A lone tryptophan, set in a loop among acidic residues, marked the binding site on this target, a transcription regulator from Halobacteria. All structures and binding effects described here were computed, and none was measured.

Target sequence: MKRNTPDSEWSTAEKEILDATYSALLKHGYADLSITRIGEELDKSNSSIYHHYDTKTDLLNTLLEFTIDQFMLQIKTQPTNDPAEELNTLLTDLLPPDASERPQLQVVLVCFRSQAVSDEEVRAQFTQIDQRLAATIQEIIRRGISQGVFREVDASQVTEHLLAMITGVAHNSLTTDRDDAASLARASVASYIESELKQSG

Starting minibinder, 72 residues: GDDDLSDEDEEAIRKRKMRRRARKALYRYAKARQKGEVTDELKEELREIYREFLASGNSMEYLIDLFEEYLQ

Modelled complex:
Amino acid sequence: MKRNTPDSEWSTAEKEILDATYSALLKHGYADLSITRIGEELDKSNSSIYHHYDTKTDLLNTLLEFTIDQFMLQIKTQPTNDPAEELNTLLTDLLPPDASERPQLQVVLVCFRSQAVSDEEVRAQFTQIDQRLAATIQEIIRRGISQGVFREVDASQVTEHLLAMITGVAHNSLTTDRDDAASLARASVASYIESELKQSG
Amino acid sequence: GDDDLSDEDEEAIRKRKMRRRARKALYRYAKARQKGEVTDELKEELREIYREFLASGNSMEYLIDLFEEYLQ
């Protein structure tokens, strides 16, 4: 991803205010969040940072932007001679852990997704992340087709199927008490790749 | 007050805000273009964004990549 250059590095000052924003988001929820409540989470020495952001929407969008940058760094791939393994790893790394842990990155993405219905800035950011994910998945699929590893499939249709599955599982894993959703999804990914994508040997 | 932040910290915040402005403008342009509704005001906003992005110290490669993502 070209935006993984050094120019995308986040400053300590930015990270501190985003930690406060995330803490306030968890305590109050998206609807009840306010600039005042975010400010209450800041260290007193950092209160001047707060005045560089005009609205809670600025802070929330900055938190989402940070989250997307961290997410895209975590899913970076290196081409190999095994596109099936690459695809399996990419997709399963997008799924939440099976443990009771609620990683900040995935929590933020789930919290913000429904806001995209009415918030143009949030929608723009999810459009960007979905397009980058789709491009990454399609590249792996097309390379696997070219190498004879995958069957001649419609890469765009398969990509949309996989995105819908991953998004749905991530959402359900974080918004319900279903303990086995992520492990079943991992098995489903492996089965799909083996039975629907891989060329018969 | 306003000088509590290091120059490096203030620059990082400024660069980030510029990137957000660019994303907003490009997304609006892409949506308008799909509908055949691009206005002169929107074109001028993009020209202003281009000038400010050049001045900001952000990588122009960032802007080009973002533009390509929204104008597929």
């Amino acid at each position: 991803m070209k935006r993984n250059t050094p120019d995308s590095e986040w400053s300590t000052a930015e990270k501190e205010i985003l930690d406060a924003t995330y803490s306030a988001l968890l305590k109050h929820g998206y609807a009840d969040l306010s600039i005042t409540r975010i400010g209450e989470e800041l260290d007193k020495s950092n209160s001047s940072i707060y005045h560089h952001y005009d609205t809670k929407t600025d802070l929330l969008n900055t938190l989402l932007e940070f989250t997307i940058d961290q997410f895209m760094l975590q899913i970076k791939t290196q081409p190999t001679n095994d596109p099936a393994e690459e695809l399996n790893t990419l997709l399963t790394d997008l799924l939440p852990p099976d443990a009771s842990e609620r990683p900040q990155l995935q929590v933020v993405l789930v919290c913000f997704r429904s806001q995209a219905v009415s918030d143009e800035e949030v929608r723009a950011q999810f459009t960007q992340i979905d397009q980058r994910l789709a491009a990454t998945i399609q590249e792996i699929i097309r390379r696997g087709i070219s190498q004879g590893v995958f069957r001649e499939v419609d890469a765009s249709q398969v990509t949309e199927h996989l995105l819908a599955m991953i998004t749905g599982v991530a959402h359900n894993s974080l918004t319900t008490d279903r303990d086995d959703a992520a492990s079943l999804a991992r098995a489903s990914v492996a089965s799909y790749i083996e039975s629907e994508l891989k060329q018969s040997g | 007050g306003d000088d509590d932040l290091s120059d490096e910290d203030e620059e990082a915040i400024r660069k980030r805000k510029m990137r957000r402005r660019a994303r907003k403008a490009l997304y609006r342009y892409a949506k308008a273009r799909q509908k055949g509704e691009v206005t002169d005001e929107l074109k001028e906003e993009l020209r202003e964004i281009y000038r400010e992005f050049l001045a900001s110290g952000n990588s122009m490669e960032y802007l080009i990549d973002l533009f390509e993502e929204y104008l597929q």

The binder's first helix presented Arg16, Arg20, Arg23 and Arg28 to a surface that included the target's Glu14, Glu65, Glu120 and Glu121. From the third helix, binder Glu69 and Tyr70 reached the target's Ala124, Gln128 and Arg132. Each variant was compared with the working design, the best one up to that point.

## Variant 1: Arg20Met

Arg20Met, in the first helix, was predicted to diminish binding. The arginine had formed a salt bridge with target Glu65, hydrogen-bonded to target Thr62 and rested against target Glu121. The variant could not be placed reliably, but methionine's lack of a side-chain hydrogen-bond donor probably suited this polar patch poorly. The swap was dropped.

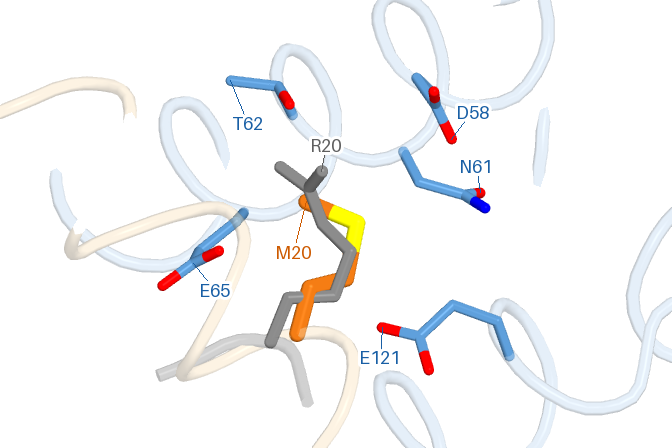
Arg20Met, with the old side chain in gray, the new one in orange and target residues, including Thr62, Glu65 and Glu121, in blue. In every panel, a dashed line is a polar contact in that particular model; some don't hold up in repeat predictions, and the text doesn't count them.

## Variant 2: Glu61Phe

The third-helix swap Glu61Phe was predicted to destabilize the complex severely and was discarded. The glutamate had only grazed target Lys2, and the variant had no dependable pose, so the contacts did not explain a loss this large.

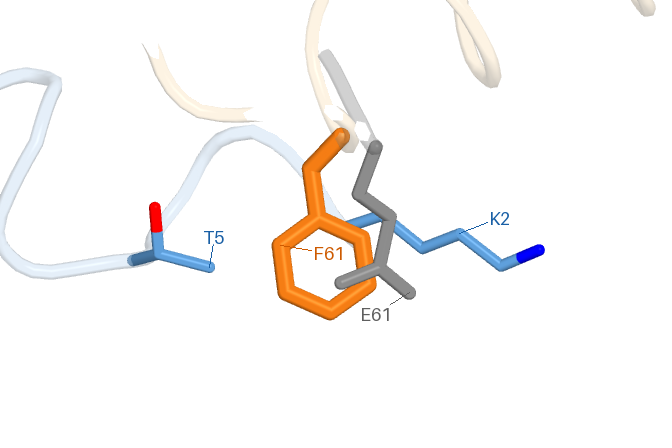
Glu61Phe near target Lys2 and Thr5, with the variant laid onto the earlier design's pose.

## Variant 3: Arg16Leu, Lys17Glu, Arg28Tyr

Together, Arg16Leu, Lys17Glu and Arg28Tyr were predicted to diminish binding sharply. Binder Arg16 had paired with the target's Glu14 and Asp69 and lain against its Trp10. Binder Lys17 had hydrogen-bonded to the backbone of target His52, and binder Arg28 had paired with target Glu120. The new contacts were uncertain, but stripping positive charge from a helix facing so many carboxylates was a plausible cause. None of the swaps was kept.

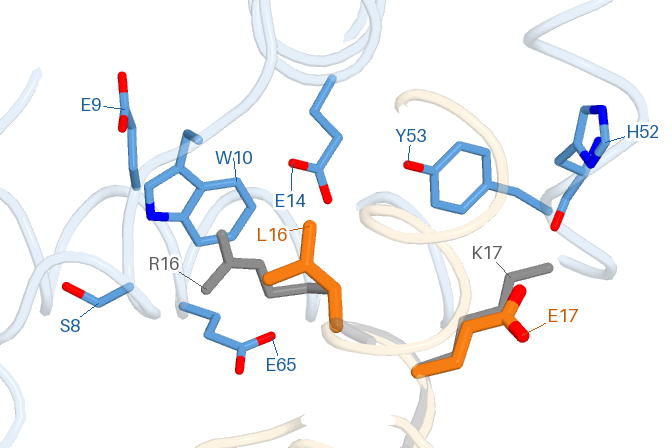
Arg16Leu and Lys17Glu laid onto the earlier pose, near target Trp10, Glu14 and His52.

## Variant 4: Asp2Ser, Asp9Ser, Lys24Tyr

Predicted binding held about level with Asp2Ser, Asp9Ser and Lys24Tyr. Binder position 2, in the opening loop, had no lasting partner either way, while position 9 traded packing against target Ala13 for a glancing touch on target Ser11. Where the lysine had scarcely reached target Glu121, the tyrosine lay against it and hydrogen-bonded to target Glu120. Neighbouring contacts were both gained and lost, perhaps cancelling out, and the working design stood.

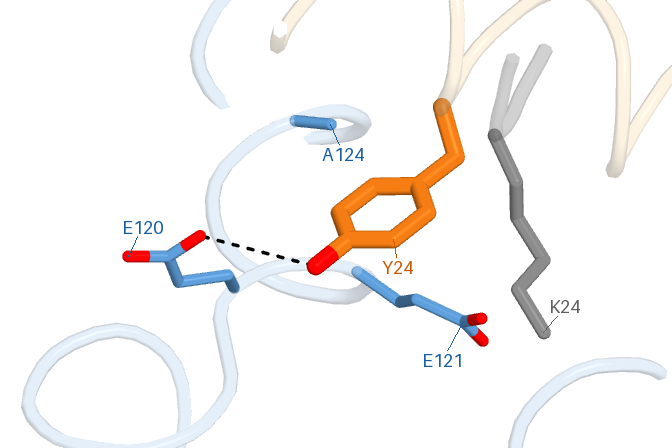
Lys24Tyr beside target Glu120, Glu121 and Ala124.

## Variant 5: Ala12Tyr, Arg16His, Arg23Lys

The first-helix swaps Ala12Tyr, Arg16His and Arg23Lys were predicted to destabilize the complex greatly. The alanine had brushed the target's Ser11 and Glu14, and both arginines had formed salt bridges, Arg23 with the target's Glu65 and Glu121. Histidine is mostly neutral and lysine lacks arginine's broad hydrogen-bonding tip, so those pairings may have suffered. With no trustworthy pose and several changes at once, the cause stayed open, and the set was rejected.

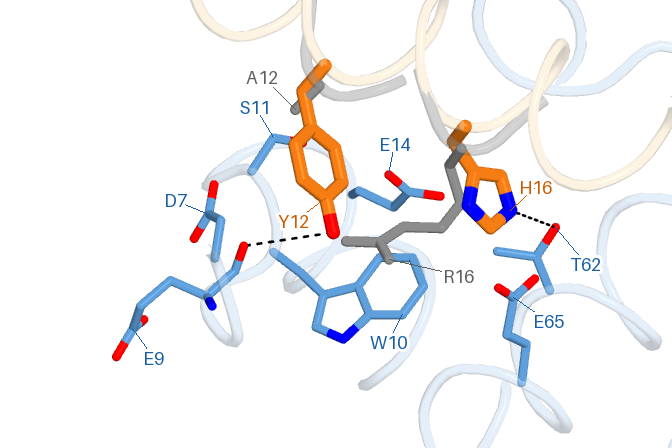
Arg16His and Ala12Tyr with target Trp10, Ser11, Glu14 and Glu65.

## Variant 6: Leu5Asn

Leu5Asn, in the opening loop, was predicted to leave binding about the same. The leucine had nestled against the target's Ile49 and His52, whereas asparagine found no steady partner; elsewhere, binder Tyr70 gained contact with target Thr127. The loop's hydrophobic contact apparently contributed little. Leucine stayed.

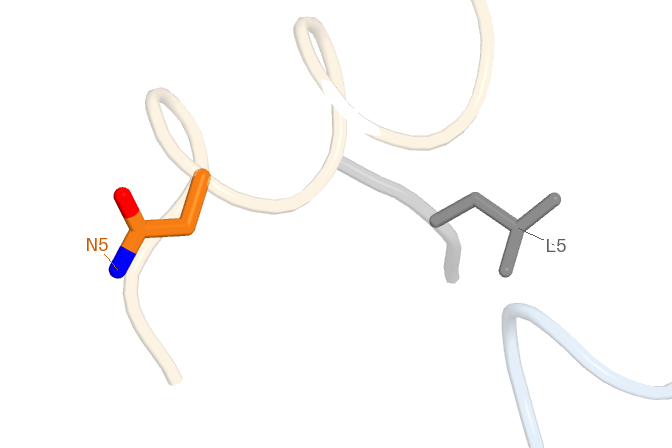
Leu5Asn, with the old binder laid onto the new pose and no target residue close enough to draw.

## Variant 7: Ile13Lys, Arg16Tyr, Asp65Gln

Combining Ile13Lys, Arg16Tyr and Asp65Gln was predicted to diminish binding. The isoleucine had packed against the target's Glu14 and His52, while the third-helix aspartate had hardly met target Arg3. The variant's placement was unresolved. Losing the salt bridges of binder Arg16 was again a possible cause, though not an isolated one, and nothing was carried forward.

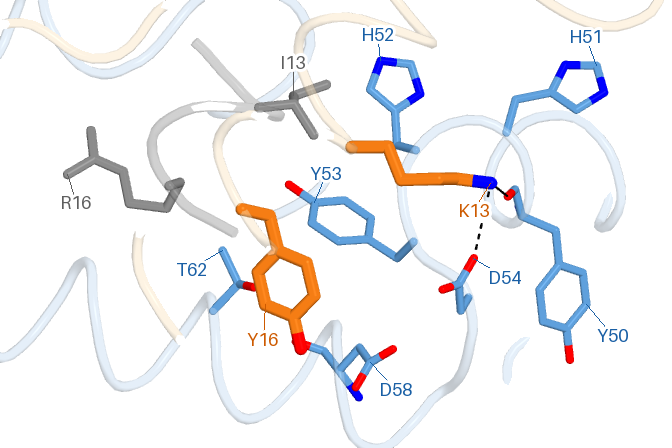
Arg16Tyr and Ile13Lys near target His52, Tyr53, Asp54 and Asp58.

## Variant 8: Asp4Leu, Ala12Tyr, Arg23Thr

Asp4Leu, Ala12Tyr and Arg23Thr were jointly predicted to destabilize the complex and were set aside. The loop aspartate had only skimmed target Ser48, and the alanine had been similarly peripheral. No reliable pose emerged. Short, neutral threonine could not have replaced the arginine's salt bridges, although the other swaps may also have hurt.

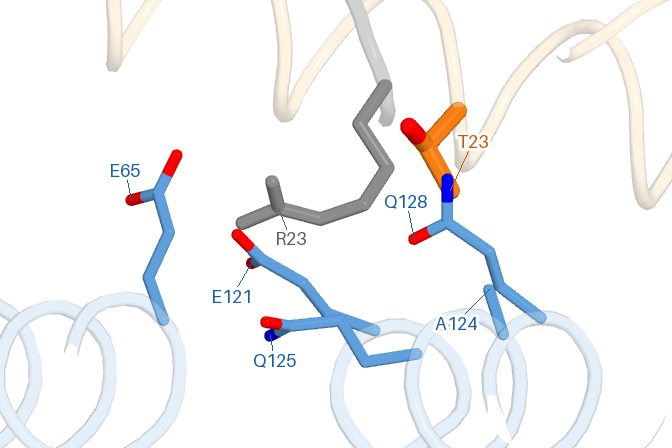
Arg23Thr among target Glu65, Glu121, Ala124 and Gln125.

## Variant 9: Lys24Leu

Lys24Leu, in the first helix, was predicted to boost binding. The lysine had made only marginal contact with target Glu121, whereas leucine settled against target Glu120. A glutamate has a nonpolar stem as well as a charged tip, and leucine may have suited that stem. Packing alone was an incomplete explanation, since tyrosine had also packed here in variant 4 without a net gain.

The pose shifted too: binder Tyr70 reached target Thr127, binder Leu5 left target Ile49, and binder Lys17 lost its bond to the backbone of target His52. This variant became the working design.

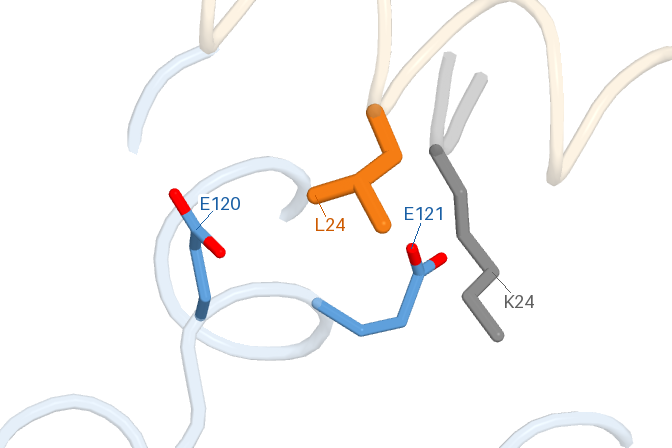
Lys24Leu next to target Glu120 and Glu121.

## Variant 10: Asp2Ser, Arg23Ser, Arg28Lys

Binding was predicted to diminish steeply with Asp2Ser, Arg23Ser and Arg28Lys. Binder position 2 remained free of the target. In a shifted pose, binder Ser23 kept none of the arginine's contacts with the target's Glu65, Glu121, Ala124 and Gln125. Binder Lys28 still touched target Glu120, but the salt bridge passed to binder Lys31. Either arginine's removal could have driven the loss, and the working design was unchanged.

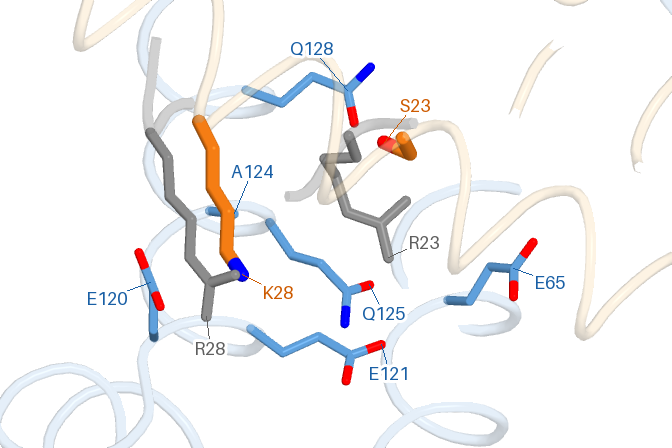
Arg23Ser and Arg28Lys with target Glu65, Glu120 and Glu121.

## Variant 11: Arg28Tyr

On its own, Arg28Tyr was predicted to destabilize the complex severely. Tyrosine still lay against target Glu120 but offered a neutral hydrogen bond in place of a salt bridge. Binder Leu24 also lost its contact with that glutamate, and binder Tyr27 its hydrogen bond to target Arg123. A new bridge from binder Lys31 to target Glu120 did not compensate, suggesting that the arginine supplied local geometry as well as charge. Arginine was retained.

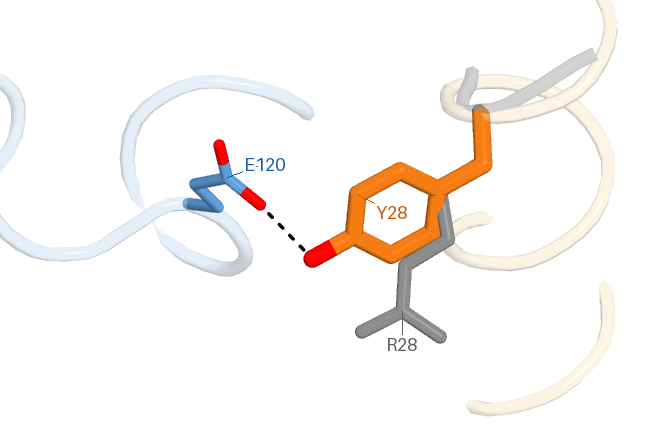
Arg28Tyr beside target Glu120.

## Variant 12: Asp9Phe, Ile13Tyr, Tyr62Lys

The set Asp9Phe, Ile13Tyr and Tyr62Lys was predicted to diminish binding. Phenylalanine removed a like-charge approach to target Glu14 and packed against the target's Glu14, Ile49, His52 and Tyr53. Binder Tyr13 exchanged packing against target His52 for hydrogen bonds to its backbone and to target Asp58. Binder position 62, previously unengaged, paired with target Glu9. The pose moved and binder Leu5 lost target His52, but the richer contacts did not explain the decline. The swaps were dropped.

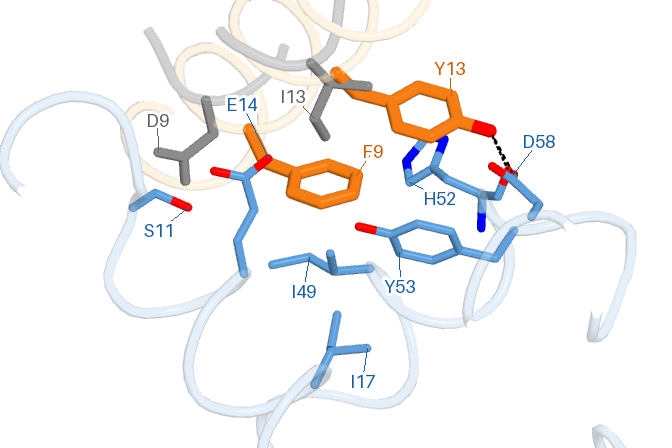
Asp9Phe and Ile13Tyr among target Glu14, Ile49, His52, Tyr53 and Asp58.

## Variant 13: Glu69Asp

Glu69Asp, near the end of the third helix, was predicted to stabilize the complex. Aspartate preserved the salt bridge to target Arg132 and gave up a backbone hydrogen bond with target Gln131 for packing and a hydrogen bond with target Gln128. The shorter side chain may have held the same charge in a better place. Farther away, binder Arg16 gained contacts with the target's His52 and Tyr53, while binder Lys17 lost a bridge to target Asp58. The swap joined Lys24Leu in the working design.

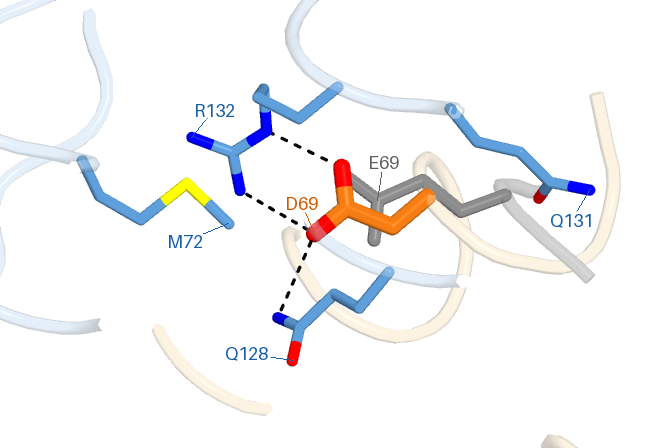
Glu69Asp with target Gln128, Gln131 and Arg132.

## Variant 14: Glu10Lys, Arg20His, Glu68Arg

Together, Glu10Lys, Arg20His and Glu68Arg were predicted to boost binding. Binder position 10 had no steady partner before or after, and position 68 lost its salt bridge to target Arg3. Binder His20 gave up the arginine's bridges to the target's Asp58, Glu65 and Glu121, but lay against its Thr62 and hydrogen-bonded to Glu65. Binder Arg19 gained a bridge to that same glutamate, and binder Arg23 a hydrogen bond to target Gln128.

Histidine may have preserved a polar link that methionine could not, and the binder's more positive net charge may have suited the acidic site. No swap could be credited alone, and all three were carried forward.

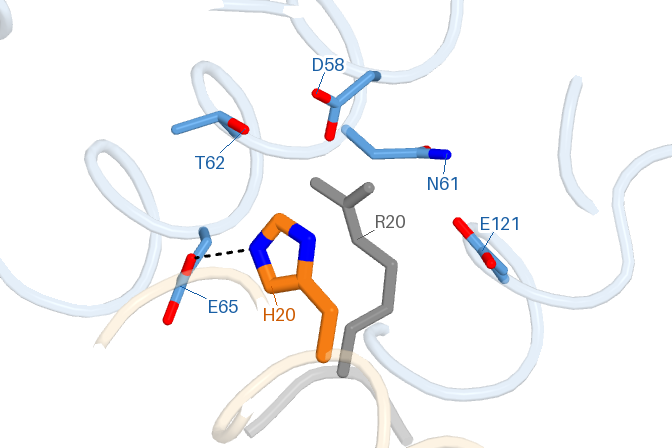
Arg20His among target Asp58, Thr62, Glu65 and Glu121.

## Variant 15: Tyr70Phe

Tyr70Phe made little difference to the predicted stability of the complex. Removing the hydroxyl cost a hydrogen bond to the backbone of target Ala124, while the ring stayed against the target's Thr127 and Gln128. That bond therefore seemed dispensable, though the working design kept tyrosine.

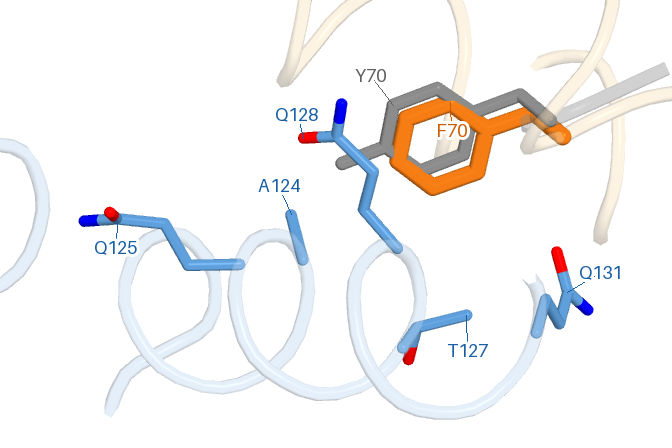
Tyr70Phe near target Ala124, Thr127 and Gln128.

## Variant 16: Arg16Asn

The single swap Arg16Asn was predicted to diminish binding greatly. In the working design, the arginine had bridged to the target's Glu14 and Asp58, bonded to its His52 backbone and packed against its Tyr53 and Thr62. Asparagine only touched target Trp10 and hydrogen-bonded to target Glu14. The pose shifted, and binder Lys17 lost a bridge to target Asp54. A need for reach and positive charge would fit this result and the earlier sets containing leucine, histidine or tyrosine here. Arginine stayed.

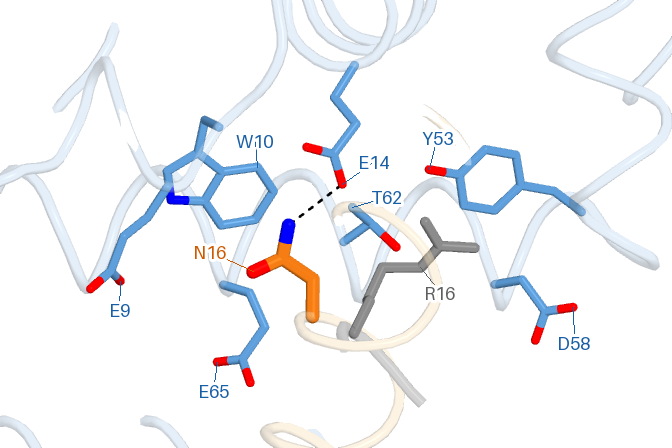
Arg16Asn with target Trp10, Glu14, Tyr53 and Asp58.

## Variant 17: Leu42Phe

Predicted binding was essentially unchanged by Leu42Phe, which was not adopted. Neither side chain at this second-helix position engaged the target steadily, probably explaining the tolerance.

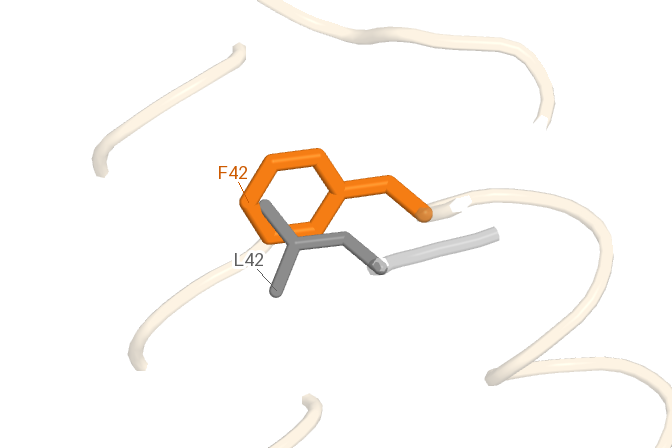
Leu42Phe, with no target residue near enough to draw.

## Variant 18: Arg51Glu

Arg51Glu, also in the second helix, was predicted to leave the complex about as stable as before. Neither residue had a lasting target contact, suggesting that charge mattered little at this spot. The working design stood.

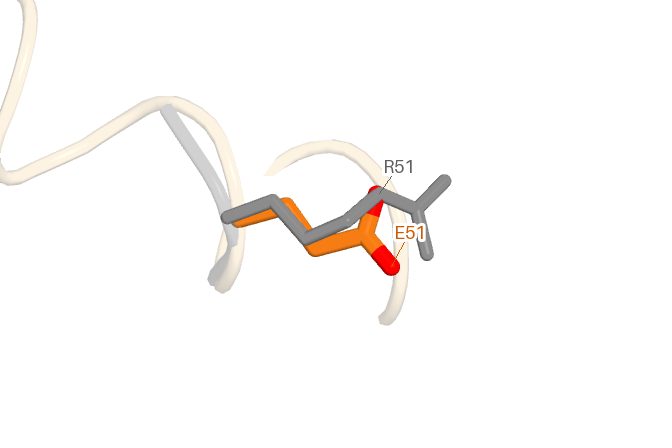
Arg51Glu, with no target residue within drawing range.

## The final design and what the target favored

The best design overall was variant 14, which carried Glu10Lys, Arg20His, Lys24Leu, Glu68Arg and Glu69Asp. It was predicted to bind far better than the starting design, with a confidently modelled interface.

Final sequence: GDDDLSDEDKEAIRKRKMRHRARLALYRYAKARQKGEVTDELKEELREIYREFLASGNSMEYLIDLFRDYLQ

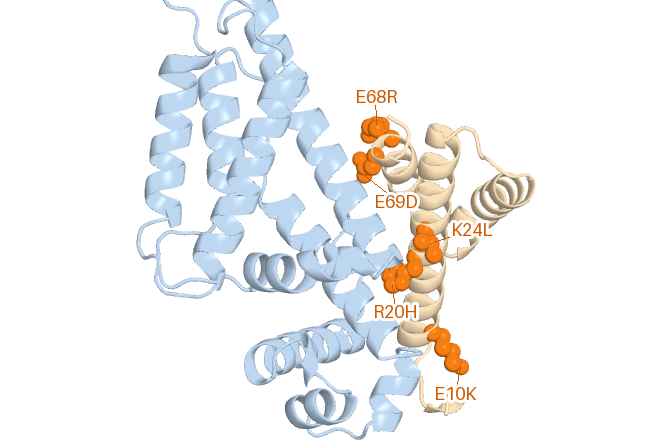
The whole final complex, with the target in pale blue, the binder in pale orange and side chains that differ from the start as orange spheres.

The predictions favored a first helix that reached the target's carboxylates with long, positive side chains. Single swaps gave the clearest support to binder Arg16, facing the target's Glu14 and Asp58, and binder Arg28, facing target Glu120. Binder Arg23, paired with target Glu65, also looked worth keeping, although it was only ever replaced alongside other residues.

Around those anchors, the predictions favored a hydrogen-bond donor such as histidine or arginine at binder position 20, leucine at 24 against the target's Glu120 and Glu121, and aspartate at 69 beside the target's Gln128 and Arg132. Either tyrosine or phenylalanine served at binder position 70, and positions 5, 42 and 51 tolerated the swaps tried.

The changes to avoid were replacing the anchoring arginines, or putting methionine at binder position 20 or phenylalanine at 61. Extra aromatic contacts were also a poor guide: no variant that added tyrosine or phenylalanine to the first helix improved predicted binding, even when the ring found new partners.